The target is a DUF1488 domain-containing protein from Gammaproteobacteria.

Target sequence: MNQAILFNDDLHFNKQHDAWSFTGQVSGQKITIYFHSMQLKQLAEIDNYTKYDLEEITELWLEKNEPEDNEIHIEMR

Starting nanobody (VHH) binder, numbered sequentially along the chain: QLQLVESGGGLVQPGGSLRLSCEASGFLRSLRNMAWYRQAPGKQRELVAFIRYDGSTNYADSVKGRFTISRDNAKNTVYLQMNSLRPEDTAIYYCAKVAQIAGELFPLYWGKGTPVTVSS

All structures and binding outcomes described here are predictions drawn from modeled interfaces, and none is measured.

Round 1 introduces p.Glu104Arg + p.Leu108Phe into CDR3 of the starting binder, and the predicted hold on the target is tighter. Arg104 gives up the hydrogen bond that glutamate makes to target Gln39, but still rests against that residue and bonds to the backbone of target Arg77. Phe108 keeps leucine's contacts with target Ile57 and Leu60 and extends to target Glu56. A positive charge plausibly suits this acidic target, and a broad ring covers more of its helix, though neither substitution is tested alone. This variant becomes the working design.

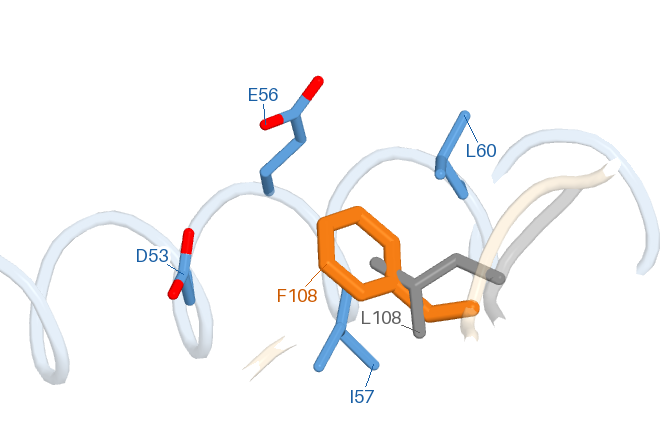
Binder substitution p.Leu108Phe beside target Asp53, Glu56, Ile57 and Leu60, with the old side chain gray, the new one orange and target residues blue. Dashes in these pictures mark polar contacts in a single prediction; the text follows the consensus of the predictions, so the two can differ.

In round 2, the binder carrying p.Arg104Pro + p.Phe106Met is predicted to bind far less well than the working design. Pro104 only grazes target Gln39 and loses the bond to target Arg77. Phe106 lies against target Gln39, Met76 and Arg77, whereas methionine reaches only Met76. Binder Ile101 also parts from target Met76, so the pair seems to loosen this whole stretch of CDR3. Neither substitution is kept.

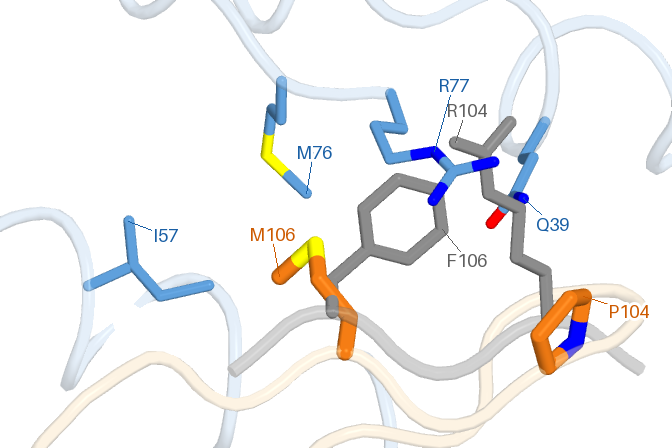
Substitutions p.Arg104Pro + p.Phe106Met with target Gln39, Ile57, Met76 and Arg77.

Modeling p.Tyr53Phe + p.Phe108His in round 3 suggests poorer binding, and the pair is dropped. In CDR2, Phe53 preserves tyrosine's contact with target Tyr49. His108 retains target Ile57 but loses Glu56 and Leu60. The smaller, more polar ring probably covers this partly hydrophobic surface less well, although the missing hydroxyl at binder position 53 may also matter.

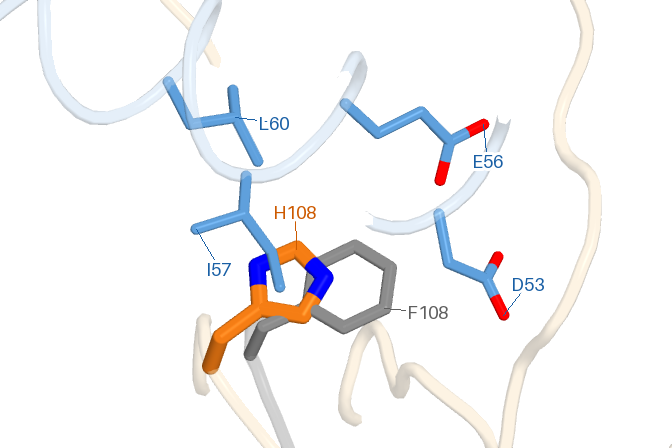
Substitution p.Phe108His with target Asp53, Glu56, Ile57 and Leu60.

With p.Gln100Thr + p.Ile101Ser in round 4, binding is expected to decrease relative to the working design, which stays in place. CDR3 position 100 only skims the target with either side chain. Binder Ile101, however, nestles against target Gln39, Leu40 and Met76, while serine merely brushes target Leu43 in a different binding pose. A small polar residue likely cannot replace this hydrophobic anchor.

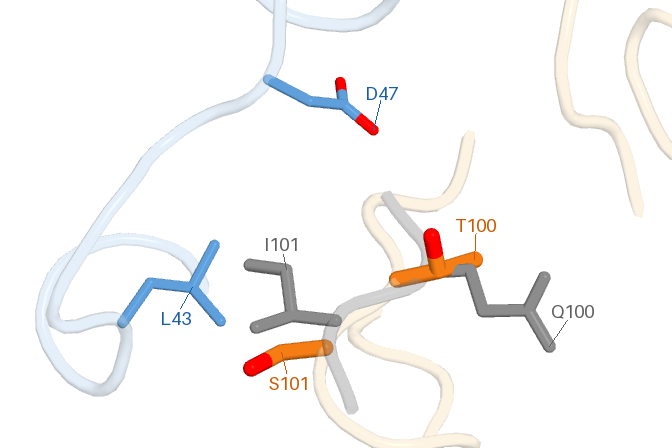
Substitutions p.Gln100Thr + p.Ile101Ser with target Leu43 and Asp47, the old binder laid onto the new pose.

Round 5 makes the change p.Phe106Arg + p.Phe108Leu, and the predicted hold is far looser. The pair removes the CDR3 rings that cover the patches around target Met76 and target Ile57. No reliable pose emerges, so the new contacts are unknown, and the loss of aromatic packing is only a plausible cause. The variant is discarded.

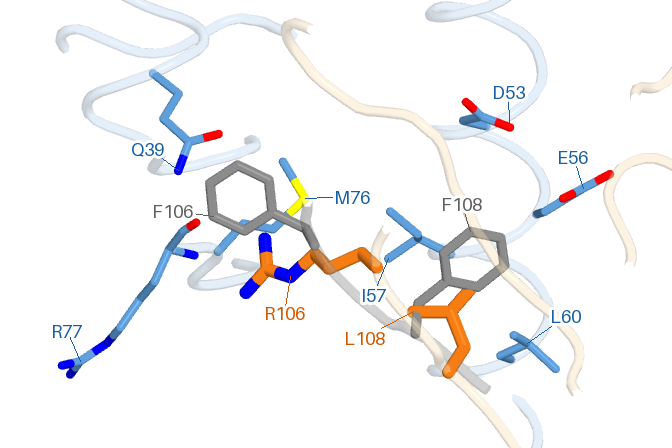
Substitutions p.Phe106Arg + p.Phe108Leu with target Gln39, Glu56, Ile57, Leu60, Met76 and Arg77.

Carrying p.Lys97Arg + p.Phe106Leu, the round 6 binder falls far below the working design in predicted binding and is set aside. In CDR3, Arg97 keeps lysine's salt bridge to target Glu56, though not its packing, and adds a bridge to target Asp53. Leu106 holds target Met76 but loses Gln39 and Arg77, and binder Ile101 slips off target Met76. Poorer packing may outweigh the added charge pairing.

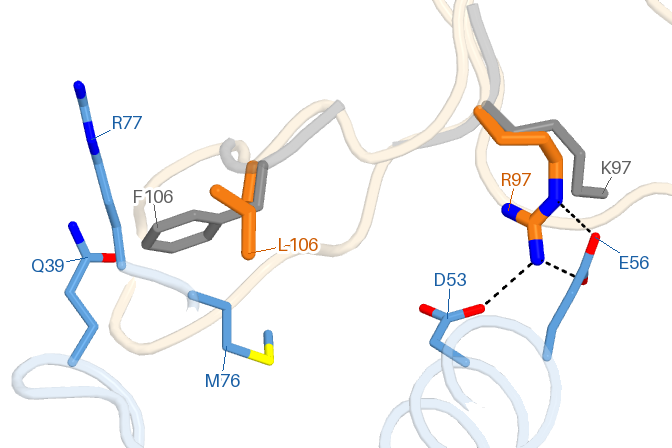
Substitutions p.Lys97Arg + p.Phe106Leu with target Gln39, Asp53, Glu56, Met76 and Arg77.

Evaluating p.Phe108Tyr + p.Tyr109Phe in round 7 gives better predicted binding. Tyr108 retains the ring contacts with target Glu56, Ile57 and Leu60, now also lies against target Asp53, and hydrogen-bonds to both acidic residues. Its CDR3 neighbor Phe109 meets target Leu60 just as tyrosine does. The contacts point to the hydroxyl of Tyr108, which suits a hydrophobic patch edged with carboxylates, but its effect is not isolated. Both substitutions join the working design.

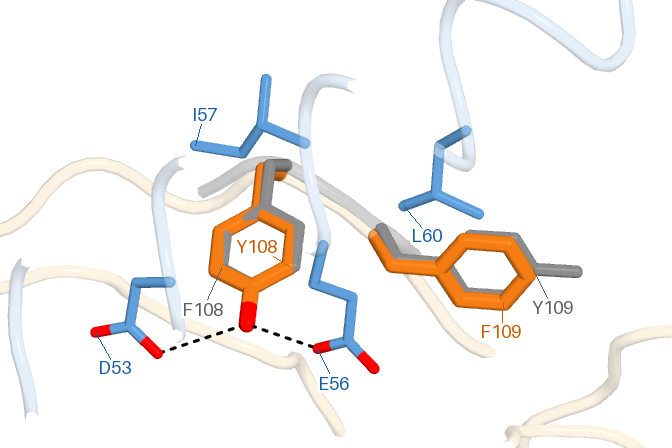
Substitutions p.Phe108Tyr + p.Tyr109Phe with target Asp53, Glu56, Ile57 and Leu60.

Once p.Arg32Pro + p.Tyr108Leu is applied in round 8, binding is expected to drop sharply. In CDR1, Arg32 leans on target Tyr52 and forms salt bridges with target Asp53 and Glu56, whereas proline makes no lasting contact. Leu108 keeps only target Ile57 and Leu60. Both substitutions thus withdraw partners from the same acidic pair, a likely source of the loss, and neither is retained.

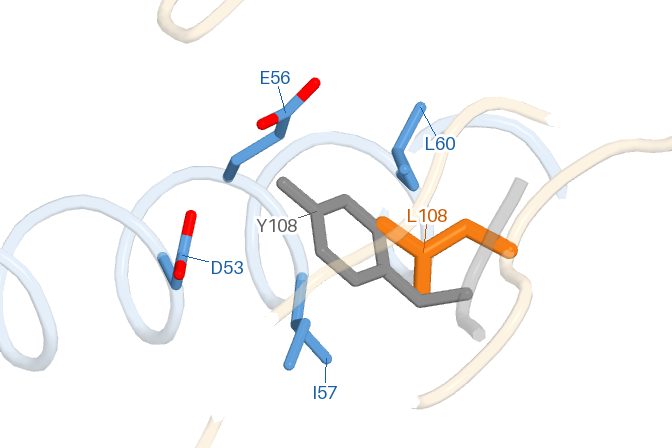
Substitution p.Tyr108Leu with target Asp53, Glu56, Ile57 and Leu60.

The change in round 9 is p.Arg29Phe + p.Arg104Leu, and the computed hold is looser. In CDR1, Arg29 forms salt bridges with target Glu55 and Glu59, but phenylalanine finds no stable partner. Leu104 still touches target Gln39, yet its side chain cannot bond to the backbone of target Arg77. Losing both positive charges probably weakens attraction to the acidic target, and the working design keeps its arginines.

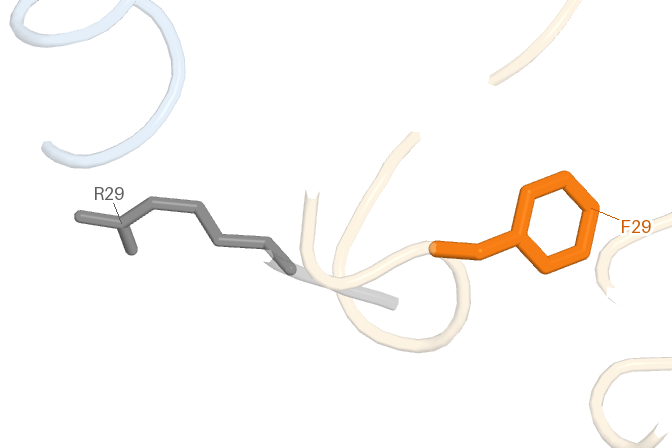
Substitution p.Arg29Phe, the old binder laid onto the new pose, with no target residue near enough to be drawn.

In round 10, the binder with p.Lys97Thr + p.Tyr108Gln is predicted to underperform the working design by a wide margin and is rejected. Short, neutral Thr97 loses lysine's salt bridge and packing with target Glu56. Gln108 touches only target Leu60 and, although polar, reproduces none of tyrosine's hydrogen bonds. Binder Arg32 also loses its bridge to target Asp53, so the acidic center of the site appears poorly served.

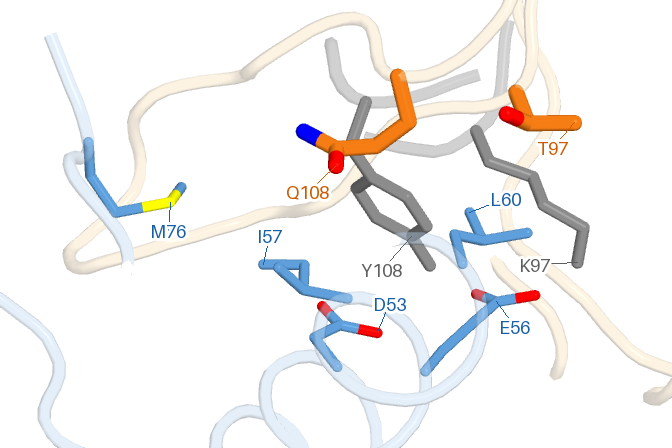
Substitutions p.Lys97Thr + p.Tyr108Gln with target Asp53, Glu56, Ile57, Leu60 and Met76.

Modeling p.Asn33Tyr + p.Tyr53Phe in round 11 points to poorer binding, so the working design stands. In CDR1, Asn33 hydrogen-bonds to target Asp53, while Tyr33 makes no consistent contact. Binder Phe53 here leaves target Tyr49, and binder Arg32 loses its salt bridges. Since Phe53 keeps its contact in round 3, the bulky Tyr33 may be displacing its neighbors.

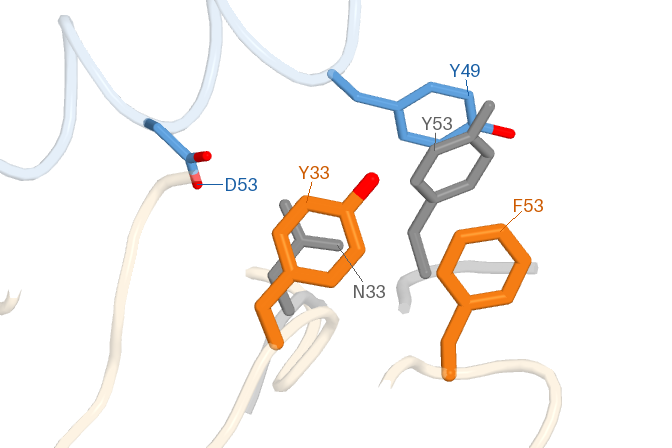
Substitutions p.Asn33Tyr + p.Tyr53Phe with target Tyr49 and Asp53.

With p.Arg104Glu + p.Phe106Arg in round 12, binding is expected to fall far below that of the working design, and the pair is not adopted. Binder position 104 returns to its starting glutamate, and a flexible, charged side chain replaces the ring next to target Met76. As in round 5, which shares Arg106, the binder cannot be placed with confidence. This hints that arginine fits poorly there, but no contacts are available to explain it.

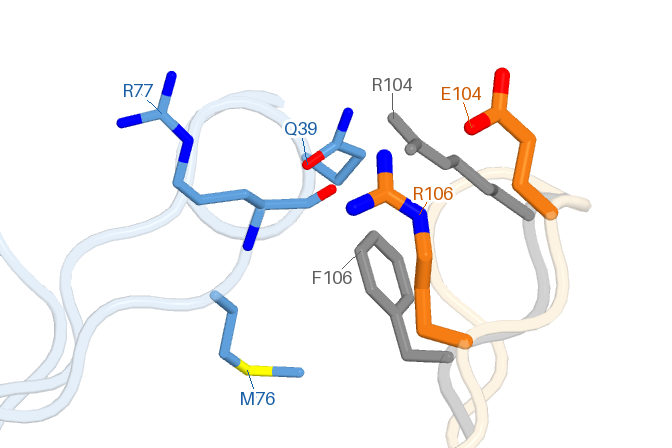
Substitutions p.Arg104Glu + p.Phe106Arg with target Gln39, Met76 and Arg77, the variant laid onto the earlier design's pose.

Round 13 brings p.Ala99Gly + p.Arg104Lys, and the predicted grip is much looser. In CDR3, Ala99 sits against target Asp53, which glycine scarcely reaches, and glycine may also make the loop more mobile. Lys104 keeps the positive charge but loses arginine's contacts with target Gln39 and Arg77, suggesting that charge alone does not secure them. The variant is not carried forward.

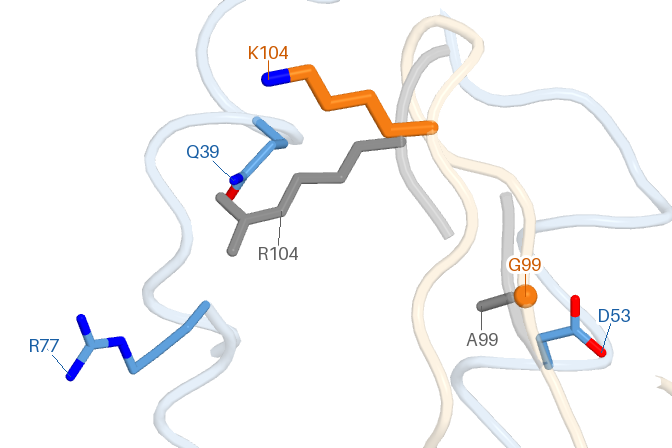
Substitutions p.Ala99Gly + p.Arg104Lys with target Gln39, Asp53 and Arg77.

The round 14 binder, carrying p.Arg29Leu + p.Arg32Tyr, roughly matches the working design in predicted binding and does not replace it. Leu29 forfeits the salt bridges to target Glu55 and Glu59. Tyr32 trades arginine's bridges for packing across target Tyr52, Asp53 and Glu56, with a hydrogen bond to the last. Binder Leu2 gains contact with target Glu56 and Leu60, and binder Leu31 with target Tyr52. The added packing may offset the lost charge pairs.

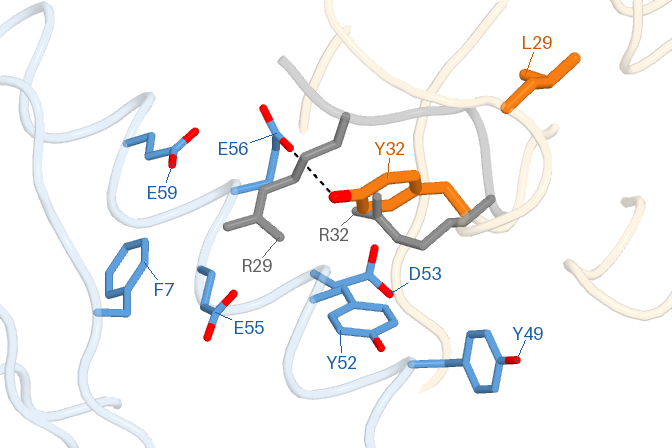
Substitutions p.Arg29Leu + p.Arg32Tyr with target Tyr52, Asp53, Glu55, Glu56 and Glu59.

Evaluating p.Arg29His + p.Lys97Asn in round 15 gives poorer predicted binding, and both are dropped. His29 stays engaged, touching target Tyr52 and Glu56 and hydrogen-bonding to target Glu55, but forms no salt bridge. Asn97 loses hold of target Glu56, which is also released by the salt bridge from binder Arg32 and the hydrogen bond from binder Tyr108. The new contacts apparently do not make up for this.

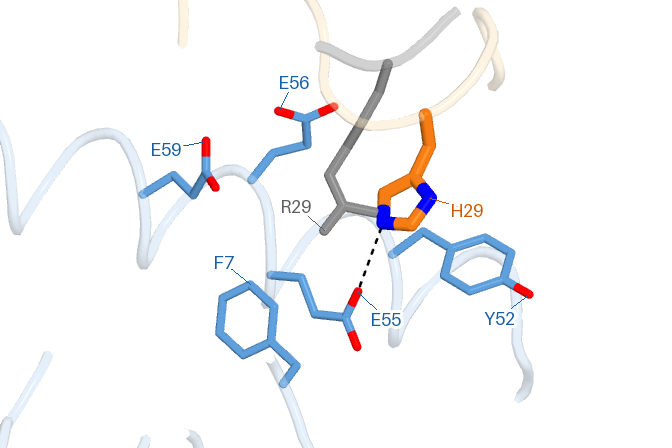
Substitution p.Arg29His with target Phe7, Tyr52, Glu55, Glu56 and Glu59.

Once p.Tyr53Phe + p.Phe106Met is introduced in round 16, binding is expected to decrease, leaving the working design unchanged. Binder Phe53 still meets target Tyr49, and Met106 this time reaches target Gln39, Met76 and Arg77, although binder Arg104 comes away from target Gln39. The contacts explain little here. A flexible methionine may simply fill the site less snugly than a rigid ring.

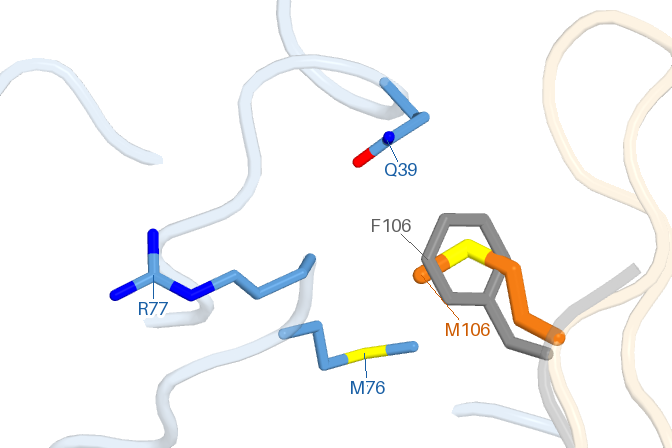
Substitution p.Phe106Met with target Gln39, Met76 and Arg77.

Round 17 tests p.Tyr53Leu + p.Ile101Asn, and the modeled hold is far looser. Binder Leu53 maintains contact with target Tyr49, but Asn101 leaves target Gln39, Leu40 and Met76 for Leu43, and the pose changes. Serine behaves similarly in round 4, supporting the inference that a hydrophobic residue at position 101 helps seat CDR3. The pair is discarded.

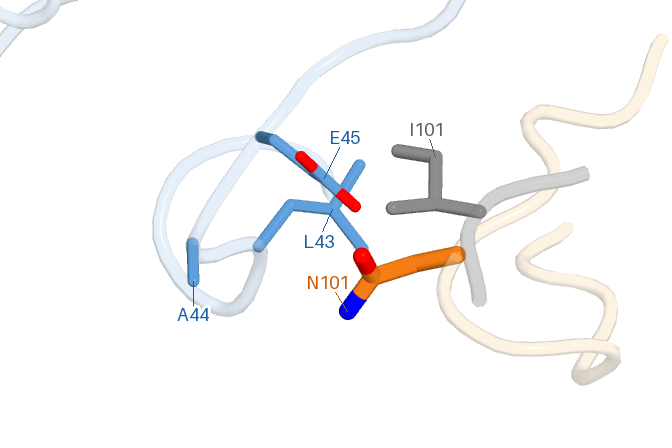
Substitution p.Ile101Asn with target Leu43, Ala44 and Glu45, the old binder laid onto the new pose.

The best design overall is the working design from round 7. It differs from the starting binder by p.Glu104Arg + p.Leu108Tyr + p.Tyr109Phe and is predicted to bind far better, with a confidently modeled interface.

Final sequence: QLQLVESGGGLVQPGGSLRLSCEASGFLRSLRNMAWYRQAPGKQRELVAFIRYDGSTNYADSVKGRFTISRDNAKNTVYLQMNSLRPEDTAIYYCAKVAQIAGRLFPYFWGKGTPVTVSS

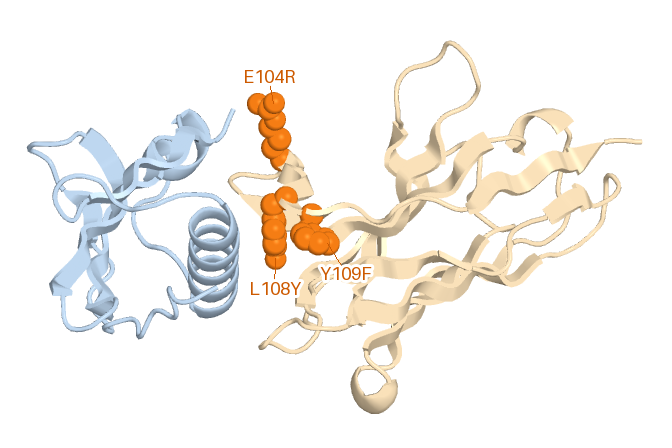
The whole final complex, with the target pale blue, the binder pale orange and the side chains that differ from the start as orange spheres.

The predictions favor a binder that serves two neighboring surfaces, although paired substitutions leave each position's share uncertain. Along the acidic helix, target Asp53 and Glu56 are best met by positive charges and hydrogen-bond donors, supplied by binder Arg32, Asn33, Lys97 and Tyr108, with small Ala99 close alongside. Tyrosine suits position 108 because it also covers target Ile57 and Leu60, the latter together with binder Phe109. Binder Arg29 pairs with target Glu55 and Glu59, though leucine there combined with tyrosine at 32 does about as well.

Around target Gln39, Leu40, Met76 and Arg77, the predictions favor hydrophobic Ile101, aromatic Phe106 and the long, hydrogen-bonding Arg104 on the binder. They disfavor variants with a small polar residue at 101, a non-aromatic one at 106, a short neutral one at 97, or leucine, histidine or glutamine at 108. Those with proline at 32 or 104, glycine at 99, tyrosine at 33 or a replacement for binder Tyr53 are also predicted to bind less well.